# Reshaping a nanobody's interface with a thioredoxin-like protein

A methionine on a surface loop is the landmark of this site on a thioredoxin-like fold domain-containing protein from Vibrionaceae. None of the nanobodies here was made or assayed: all structures and binding effects are predictions.

Target sequence: MNKKISLLCVGLACLGALIGADQYNRYQTRIEAGKPFIPIEGKHYQVISKSEEVNALLTKLGVKEGETFEIMSYTCPACKSMEPMLDFFEAKGVPIQKFQIGMDTLPLAEAEYFVKEKSASNLNAFRKEMFIKMLSSAPAHEKITFAKQIPLEYGLSLDDLAAFDVKATTYKQLTLALADKLQVTHTPTIYVAGQYELIQKNHDSFEQFSKTFEHALNLGKPASVPEAEQK

Starting nanobody: EVQLVESGGGLVQPGGSLRLSCAASGRTYSSSGSGWFRQAPGKGRELVASILWSGGSTYYPDSVEGRFTISRDNAKRMVYLQMNSLRAEDTAVYYCAAEGRDPDDGLKFYWGQGTQVTVSS

Structure prediction before any mutation:
């Protein structure tokens, strides 16, 4: 080939290589975006080691074997943001226990314990109001007042609150002991099927996190699927 | 990052007193809560005192109420535990704890390394 054709081919080949590299990169990006997300143990979730002490604490707190639970706080905005996903799984029949913790949250744990004991059917409505009030801009002393008043809206009396002070204190101490034994460093922390701690920070989106939740639920199911379904 | 360092532990006779101190260093300390926990040999950690919310409300379990007093000095970033009328069953490692807000709007918990308190005649 003559030199003019060779120079043109080199120019076109370089442009074609740049276009091809760009198209290749876009193709690789589409492949990665289209891949099913598969949660990775040690990255997206981890298996907790449940000692006899952890199991005893869970039993005292009313958590059934294999039941999912969350360590949370009503003063935690990320905990409120988690609620729609948890509501979705609860609506699908996944019971989720929730435990309020924190040094400044004892009146909140007392209020929640009393609603659980006396007005369990109102527990979800109570929690929604608690998130609204505790995440408001109200001063701290008003939030303490709200924590004492909200249970009264759900059929508890001041005498009821006074009569359960010891049990509410015990409930708070059991919750804190559980969080200590599980080495909880932040809220929210979710333990799916009682043994799979989700690692939210290692997810790229809330959609991925929801898929990890569902994946961990499946890992926690007994091997009861009939052999016929495999066929 | 917040670091908590306890001091003031030691050996004391029954009926004696000790004052534990907790120094917080690092980033701005959240006002959401501070507390003291203890862990006796072979037992889990238990809360023995907390300061609830920025209003300074305190909480104590029955086992220490009337004997232990928690206080804060926000200007010095200090939390204190005054322990009076000490009993042998108060022997434990005592841990300072604090709550902060993380960038993801969660609550983050911080623990000190612990300081030993031994009540023995």
């Amino acid at each position: 080939m003559n030199k003019k054709i060779s120079l043109l081919c080199v120019g076109l080949a370089c442009l074609g290589a740049l276009i091809g590299a760009d198209q290749y990169n876009r193709y690789q990006t589409r492949i990665e975006a289209g891949k099913p997300f598969i949660p990775i143990e040690g990255k997206h979730y981890q298996v907790i080691s449940k000692s006899e002490e952890v199991n005893a604490l869970l039993t005292k707190l009313g958590v059934k074997e294999g039941e999912t639970f969350e360590i949370m706080s009503y003063t935690c905005p990320a905990c409120k943001s988690m609620e729609p996903m948890l509501d979705f799984f609860e609506a699908k029949g996944v019971p989720i226990q929730k435990f309020q913790i924190g040094m400044d949250t004892l009146p909140l744990a007392e209020a929640e314990y009393f609603v659980k004991e006396k007005s369990a059917s109102n527990l979800n409505a109570f929690r929604k109001e608690m998130f609204i009030k505790m995440l408001s801009s109200a001063p701290a002393h008003e939030k303490i007042t709200f924590a004492k008043q909200i249970p009264l809206e759900y059929g508890l009396s001041l005498d009821d609150l006074a009569a359960f002070d010891v049990k509410a204190t015990t409930y708070k101490q059991l919750t804190l002991a559980l969080a200590d034994k599980l080495q909880v460093t932040h809220t929210p922390t979710i333990y799916v099927a009682g043994q799979y701690e989700l690692i939210q920070k290692n997810h790229d989106s809330f959609e991925q996190f929801s898929k990890t939740f569902e994946h961990a639920l499946n890992l926690g199911k007994p091997a009861s699927v009939p052999e016929a379904e495999q066929k | 990052e917040v670091q908590l360092v306890e001091s003031g532990g030691g050996l004391v006779q029954p009926g004696g007193s000790l004052r534990l101190s907790c120094a917080a260093s690092g980033r701005t300390y959240s006002s959401s809560g501070s507390g003291w926990f203890r862990q006796a040999p072979g037992k889990g950690r238990e809360l023995v005192a907390s300061i609830l919310w920025s209003g300074g409300s305190t909480y104590y379990p029955d086992s220490v109420e009337g004997r232990f007093t928690i206080s804060r000095d926000n200007a010095k970033r200090m939390v204190y535990l005054q322990m009076n009328s000490l009993r042998a069953e108060d022997t434990a490692v005592y841990y300072c704890a604090a709550e902060g807000r993380d960038p993801d709007d969660g609550l983050k918990f911080y623990w000190g390394q612990g300081t030993q308190v031994t009540v023995s005649s």

Residues are numbered sequentially along each chain, not by an antibody scheme. The methionine, target M103, initially meets the binder's framework F37, CDR2 S50 and CDR3 E99. CDR3 also forms backbone hydrogen bonds with target A78, T185 and T187. Each round modifies the best design so far, called the reference.

## The CDR1 and CDR2 edge

Round 1 combines S32L, G55D and S57T. Binder S32 grazes target D104, while G55 and S57 have no lasting contact. Predicted affinity increases, and the variant becomes the reference.

The pose shifts: D55 rests on target A140 and hydrogen-bonds to its backbone, T57 brushes that region, and L32 has no steady partner. Binder F37 and L47 reach target L106, and Y59 reaches target P107. The new seating may explain the gain, but no substitution can be credited alone.

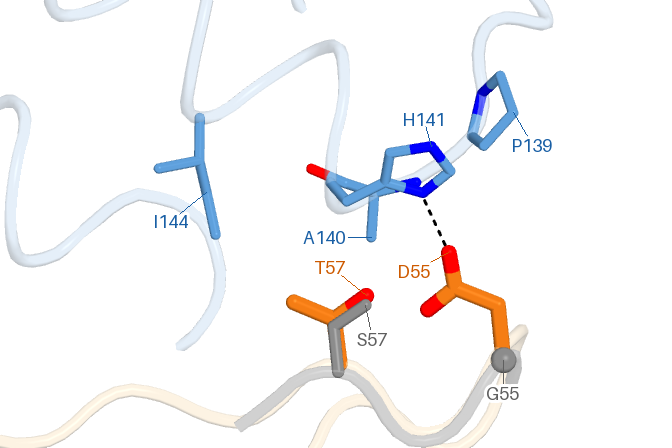
G55D and S57T near target A140, H141 and I144, with the old binder overlaid on the new pose (old side chains gray, new orange, target blue). Only one of the repeated predictions is pictured each time, with dashes for its possible hydrogen bonds; the discussion ignores those that don't recur across predictions.

Round 2 tries Y59S, removing the ring that lies against target P107. Predicted binding is essentially unchanged, and the reference keeps tyrosine. Serine makes no lasting contact, and binder F37 leaves target L106, suggesting that these contacts contribute little in this pose.

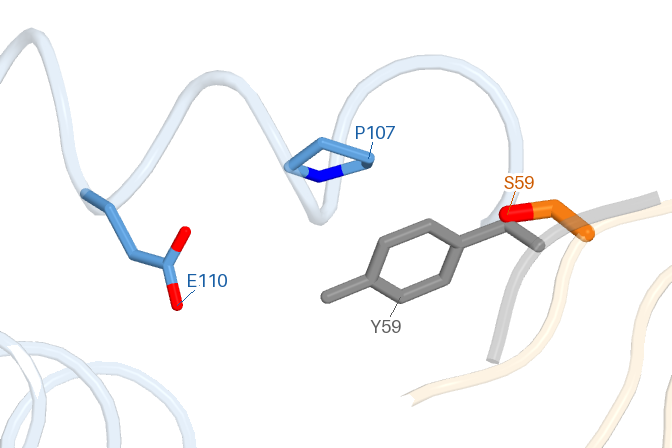
Y59S beside target P107 and E110.

## The cysteine region and the methionine loop

Round 3 introduces D102I, D105M and G106D in CDR3. Binder D105 sits against target P77 and bonds backbone to backbone with A78. D102 skims target H186, and G106 skims C76, A78 and T187. Predicted affinity decreases sharply. No reliable pose emerges, so contacts cannot show which substitution is responsible.

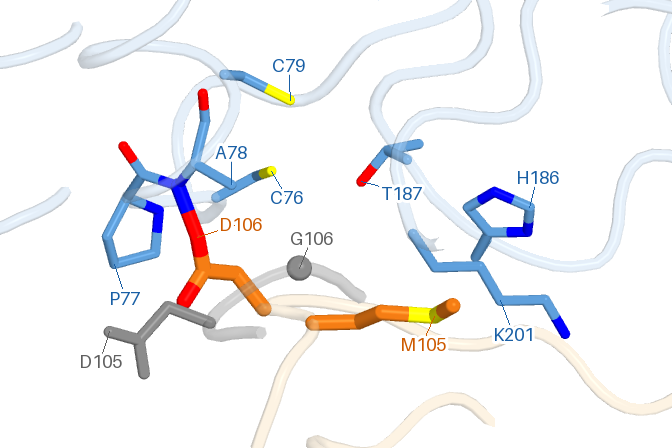
D105M and G106D with target C76, P77, A78, H186 and T187.

Round 4 makes G33E, at a CDR1 glycine in faint contact with target M103. Predicted binding is stronger, and E33 joins the reference.

The glutamate lies against M103 and hydrogen-bonds to both the backbone and side chain of target T105. Binder S50 and L52 also engage that threonine, while the framework contacts with target L106 disappear. Glutamate probably suits this loop because its methylene groups can meet the methionine while its carboxylate reaches hydrogen-bond donors.

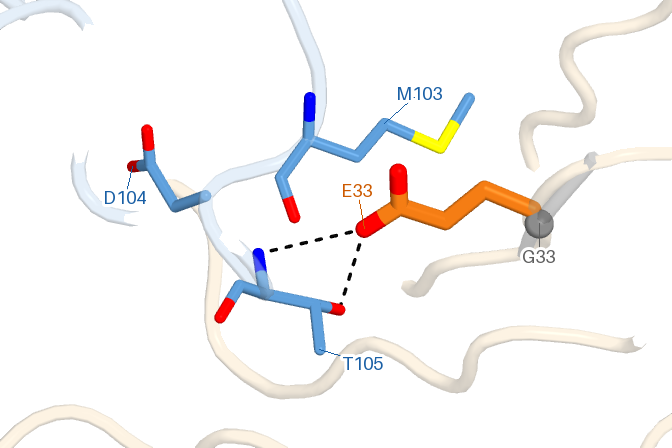
G33E beside target M103, D104 and T105.

Round 5 brings together R101W, G106R and L107N. Binder R101 contacts target P77, L107 contacts C76 and pairs with the T187 backbone, and G106 makes only glancing contact nearby. The result is weaker predicted binding.

W101 keeps P77, R106 spreads over target A78 and H186 to P188, and N107 hydrogen-bonds to S73 and T75. These added contacts do not explain the loss, although stripping water from polar groups may cost more than their bonds repay.

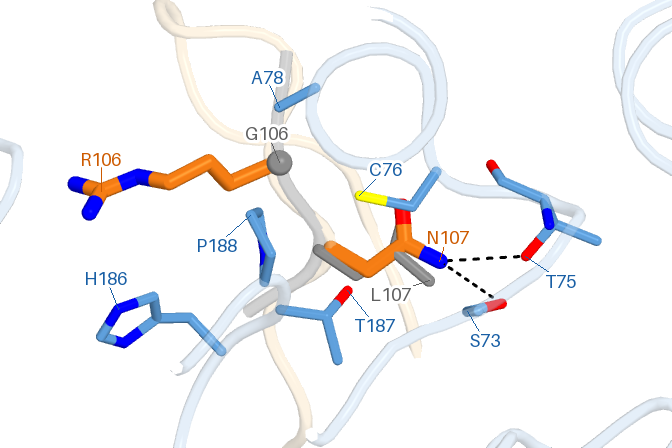
L107N and G106R among target S73, T75, C76, A78 and H186 to P188.

Round 6 tests Y59I, at a tyrosine that now rests on target D104 and T105. Predicted affinity decreases greatly. Isoleucine touches target T105 and I144 but not D104. Binder L47 also loses that aspartate, and T57 loses target T105. Since serine was tolerated earlier, the ring may have become important only in the arrangement that came with E33, or isoleucine's branched shape may disturb its neighbours.

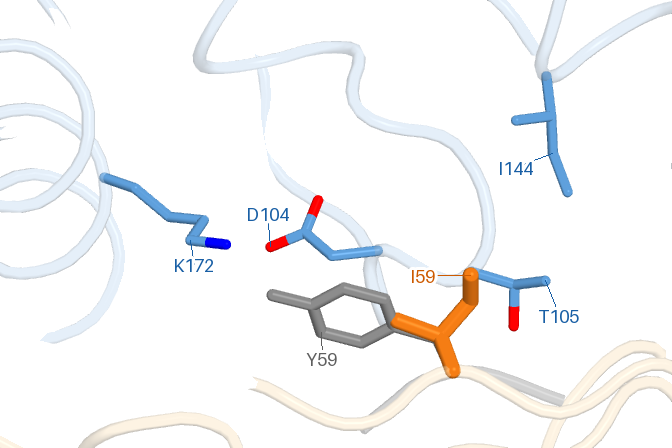
Y59I with target D104, T105, I144 and K172.

## Around target C76 and T187

Round 7 pairs D104V with L107T. Binder D104 only brushes target A78, whereas L107 lies on C76 and bonds to the T187 backbone. Predicted binding is much weaker, and the complex cannot be modelled with confidence. A short, branched threonine may replace leucine poorly, but the valine could also be responsible.

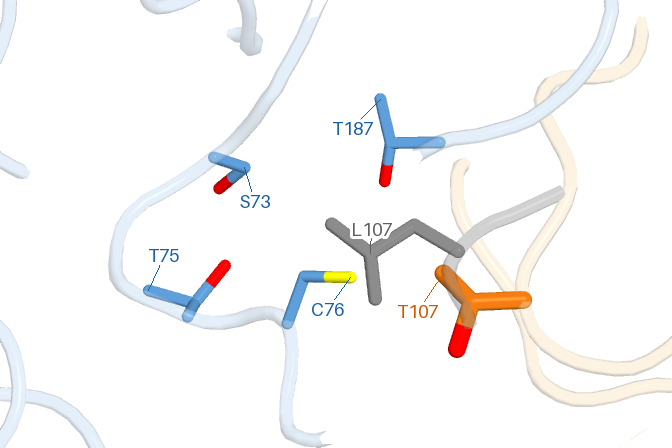
L107T overlaid on the earlier design's pose, near target S73, T75, C76 and T187.

Round 8 adds a hydroxyl through F109Y. The phenylalanine nestles against target I101, T185, H186 and T187, with a backbone bond to T185. A large decrease in predicted affinity follows, with no dependable pose. The likely reason is that this niche offers neither room nor a bonding partner for a polar group at the ring's tip.

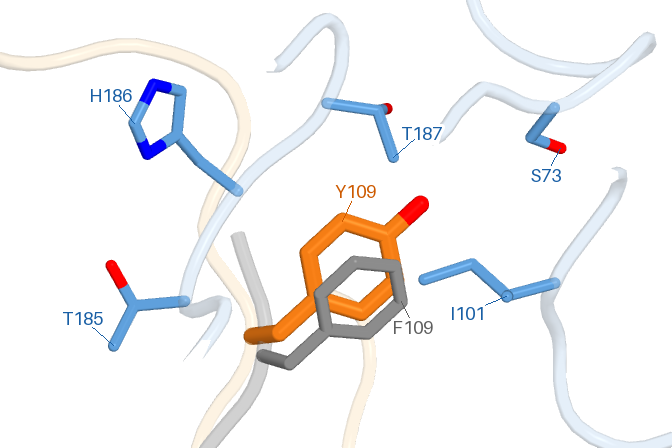
F109Y overlaid on the earlier design's pose, beside target I101 and T185 to T187.

Round 9 replaces two leucines through L52P and L107R. The first leans on target T105, the second on C76. Predicted affinity decreases. R107 retains C76 and the T187 backbone bond and adds T75, but P52 merely grazes the methionine loop, and binder E33 loses its hold on target M103 and T105. Proline may disturb that network, though the substitutions are not separated here.

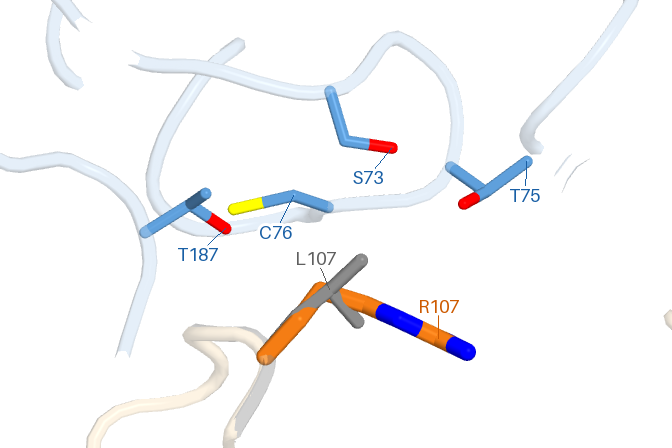
L107R with target S73, T75, C76 and T187.

## The face against target M103 and T105

Round 10 shortens the leucine that contacts target T105, using L52A alone. Binding is predicted to be weaker. Alanine just reaches target A140, E33 loses its bond to the target T105 backbone, and Y59 slips off that threonine. Binder D55 gains bonds to target A140 and H141, apparently too little compensation. Leucine's bulk seems to help seat the loop.

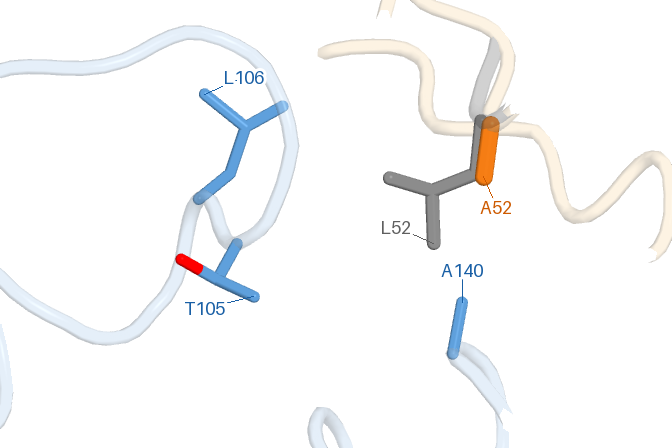
L52A near target T105, L106 and A140.

Round 11 applies S34I and A97V to residues that both lightly touch target M103. Predicted affinity decreases. V97 and L47 now press against the methionine, while I34 remains marginal. The contacts offer no clear cause, though larger side chains might strain the nanobody's own packing.

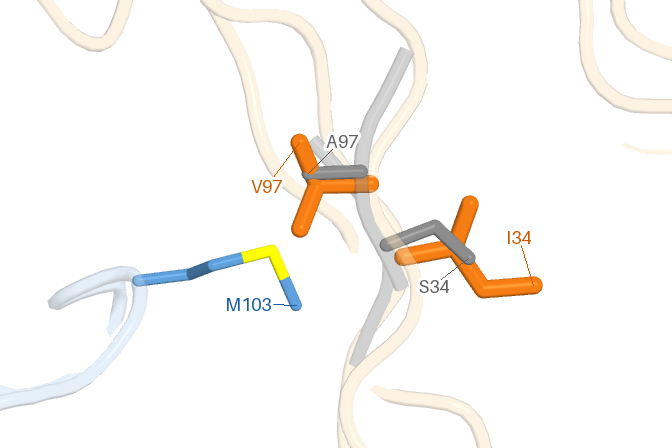
A97V and S34I around target M103.

## The CDR3 turn and the neighbouring loops

Round 12 combines D105G and K108Y. Binder D105 contacts target P77 and the A78 backbone, and K108 lies along T185. Predicted binding is far weaker. Glycine preserves the A78 bond but gives up P77, Y108 contacts H186 instead of T185, and F109 loses its packing against T185. Disturbance around F109 is a plausible cause, though neither substitution is tested alone.

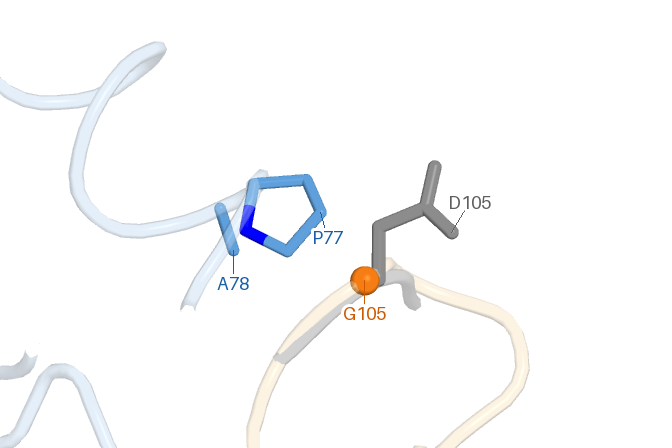
D105G beside target P77 and A78.

Round 13 makes E33D and G35Y in CDR1. Binder E33 spans target M103 and T105, while G35 skims M103. Predicted affinity decreases steeply. The pose shifts, D33 has no stable contact, and Y35 scarcely reaches the loop. Binder S50 and L52 lose interactions with target T105, and F37 leaves L176. Aspartate may be too short, tyrosine too bulky, or both.

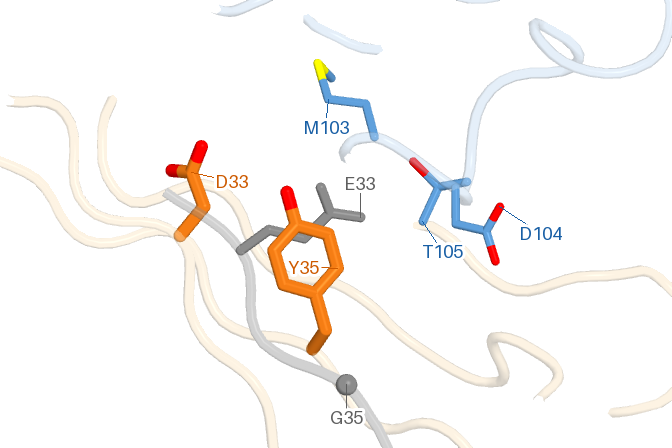
E33D and G35Y with target M103, D104 and T105.

Round 14 couples D105G with G106F. Binder D105 still meets target P77 and A78, and G106 sits loosely by C76, A78 and T187. Predicted affinity increases, and both substitutions enter the reference.

G105 keeps the backbone bond, while F106 covers target A78, H186, P188 and Q200. Because D105G also appeared in round 12's loss, the ring is the likelier source of the gain, though glycine may help it fit. Phenylalanine covers much the same surface as round 5's arginine without burying a charge.

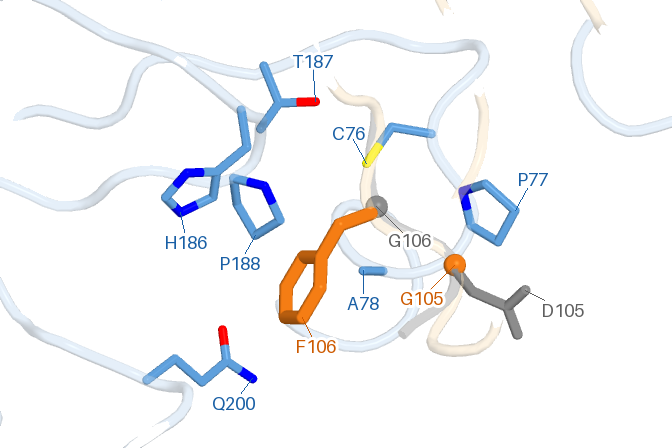
G106F and D105G among target P77, A78, H186, P188 and Q200.

Round 15 introduces S50T, D104P and G105Y. Binder S50 touches target M103 and hydrogen-bonds to T105. Binder D104 grazes target A78, and G105 bonds to its backbone. Much weaker binding is predicted, and no trustworthy pose is found. Crowding at the methionine loop or a stiffened CDR3 turn could each contribute.

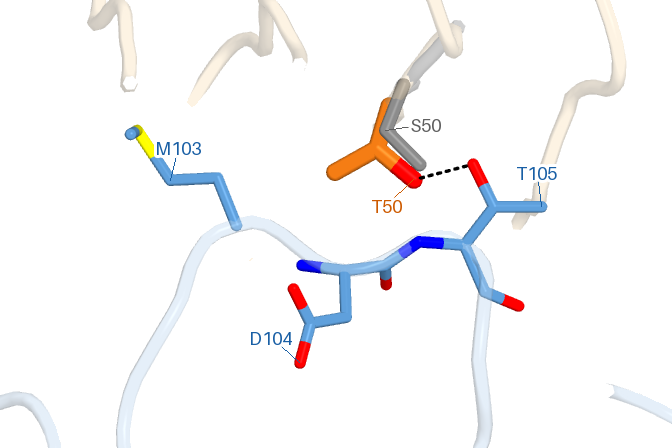
S50T beside target M103, D104 and T105.

Round 16 tries I51V, Y59H and G105T. Binder I51 brushes target T105, Y59 covers target D104 and T105, and G105 bonds to A78. Predicted affinity decreases substantially. V51 and H59 keep their predecessors' contacts, but the new threonine loses the A78 backbone bond. That loss is a plausible cause, although the smaller histidine ring may also matter.

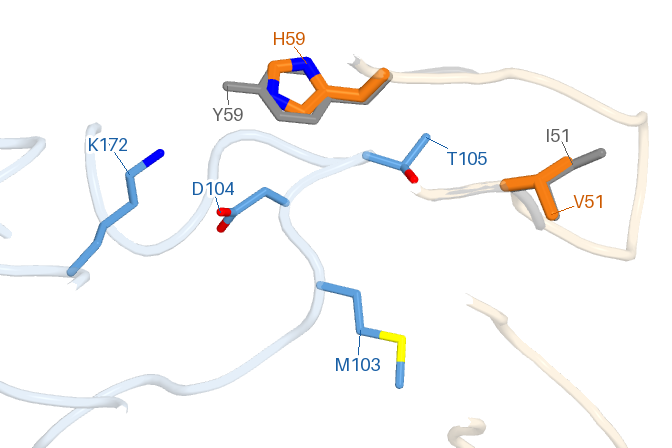
Y59H and I51V near target M103, D104, T105 and K172.

## The whole interface

The best design is the reference from round 14, carrying S32L, G33E, G55D, S57T, D105G and G106F. Its predicted binding is much stronger than that of the starting nanobody, and its interface is modelled with confidence.

Final nanobody: EVQLVESGGGLVQPGGSLRLSCAASGRTYSSLESGWFRQAPGKGRELVASILWSDGTTYYPDSVEGRFTISRDNAKRMVYLQMNSLRAEDTAVYYCAAEGRDPDGFLKFYWGQGTQVTVSS

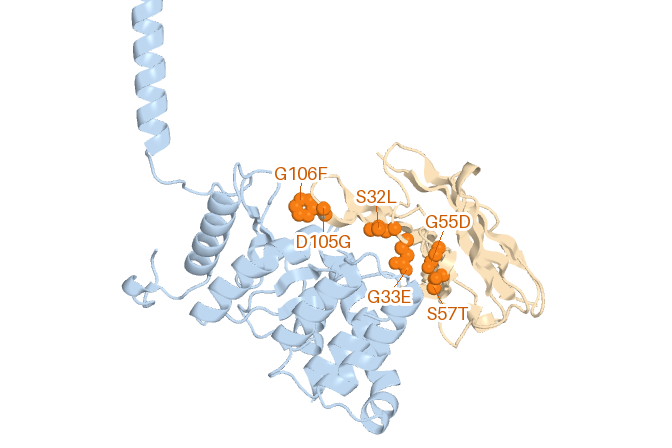
The final complex, with the target pale blue, the binder pale orange and side chains that differ from the start as orange spheres.

At the target's M103 to T105 loop, the predictions favor hydrogen bonds surrounded by nonpolar packing. On the binder, that means a long glutamate at 33 and a small serine at 50, supported by F37, L47, L52, T57 and Y59.

In CDR3, they favor an aromatic ring at 106 beside a glycine at 105, leucine at 107 against target C76, and phenylalanine at 109 against target I101. Backbone bonds to target A78, T187 and T185 accompany this arrangement.

The clearest things to avoid are a hydroxyl on the ring at 109, alanine at 52 and isoleucine at 59. Combined substitutions also argue, less directly, against polar residues at 107, a shorter acid at 33 and extra bulk at 34, 35 or 97.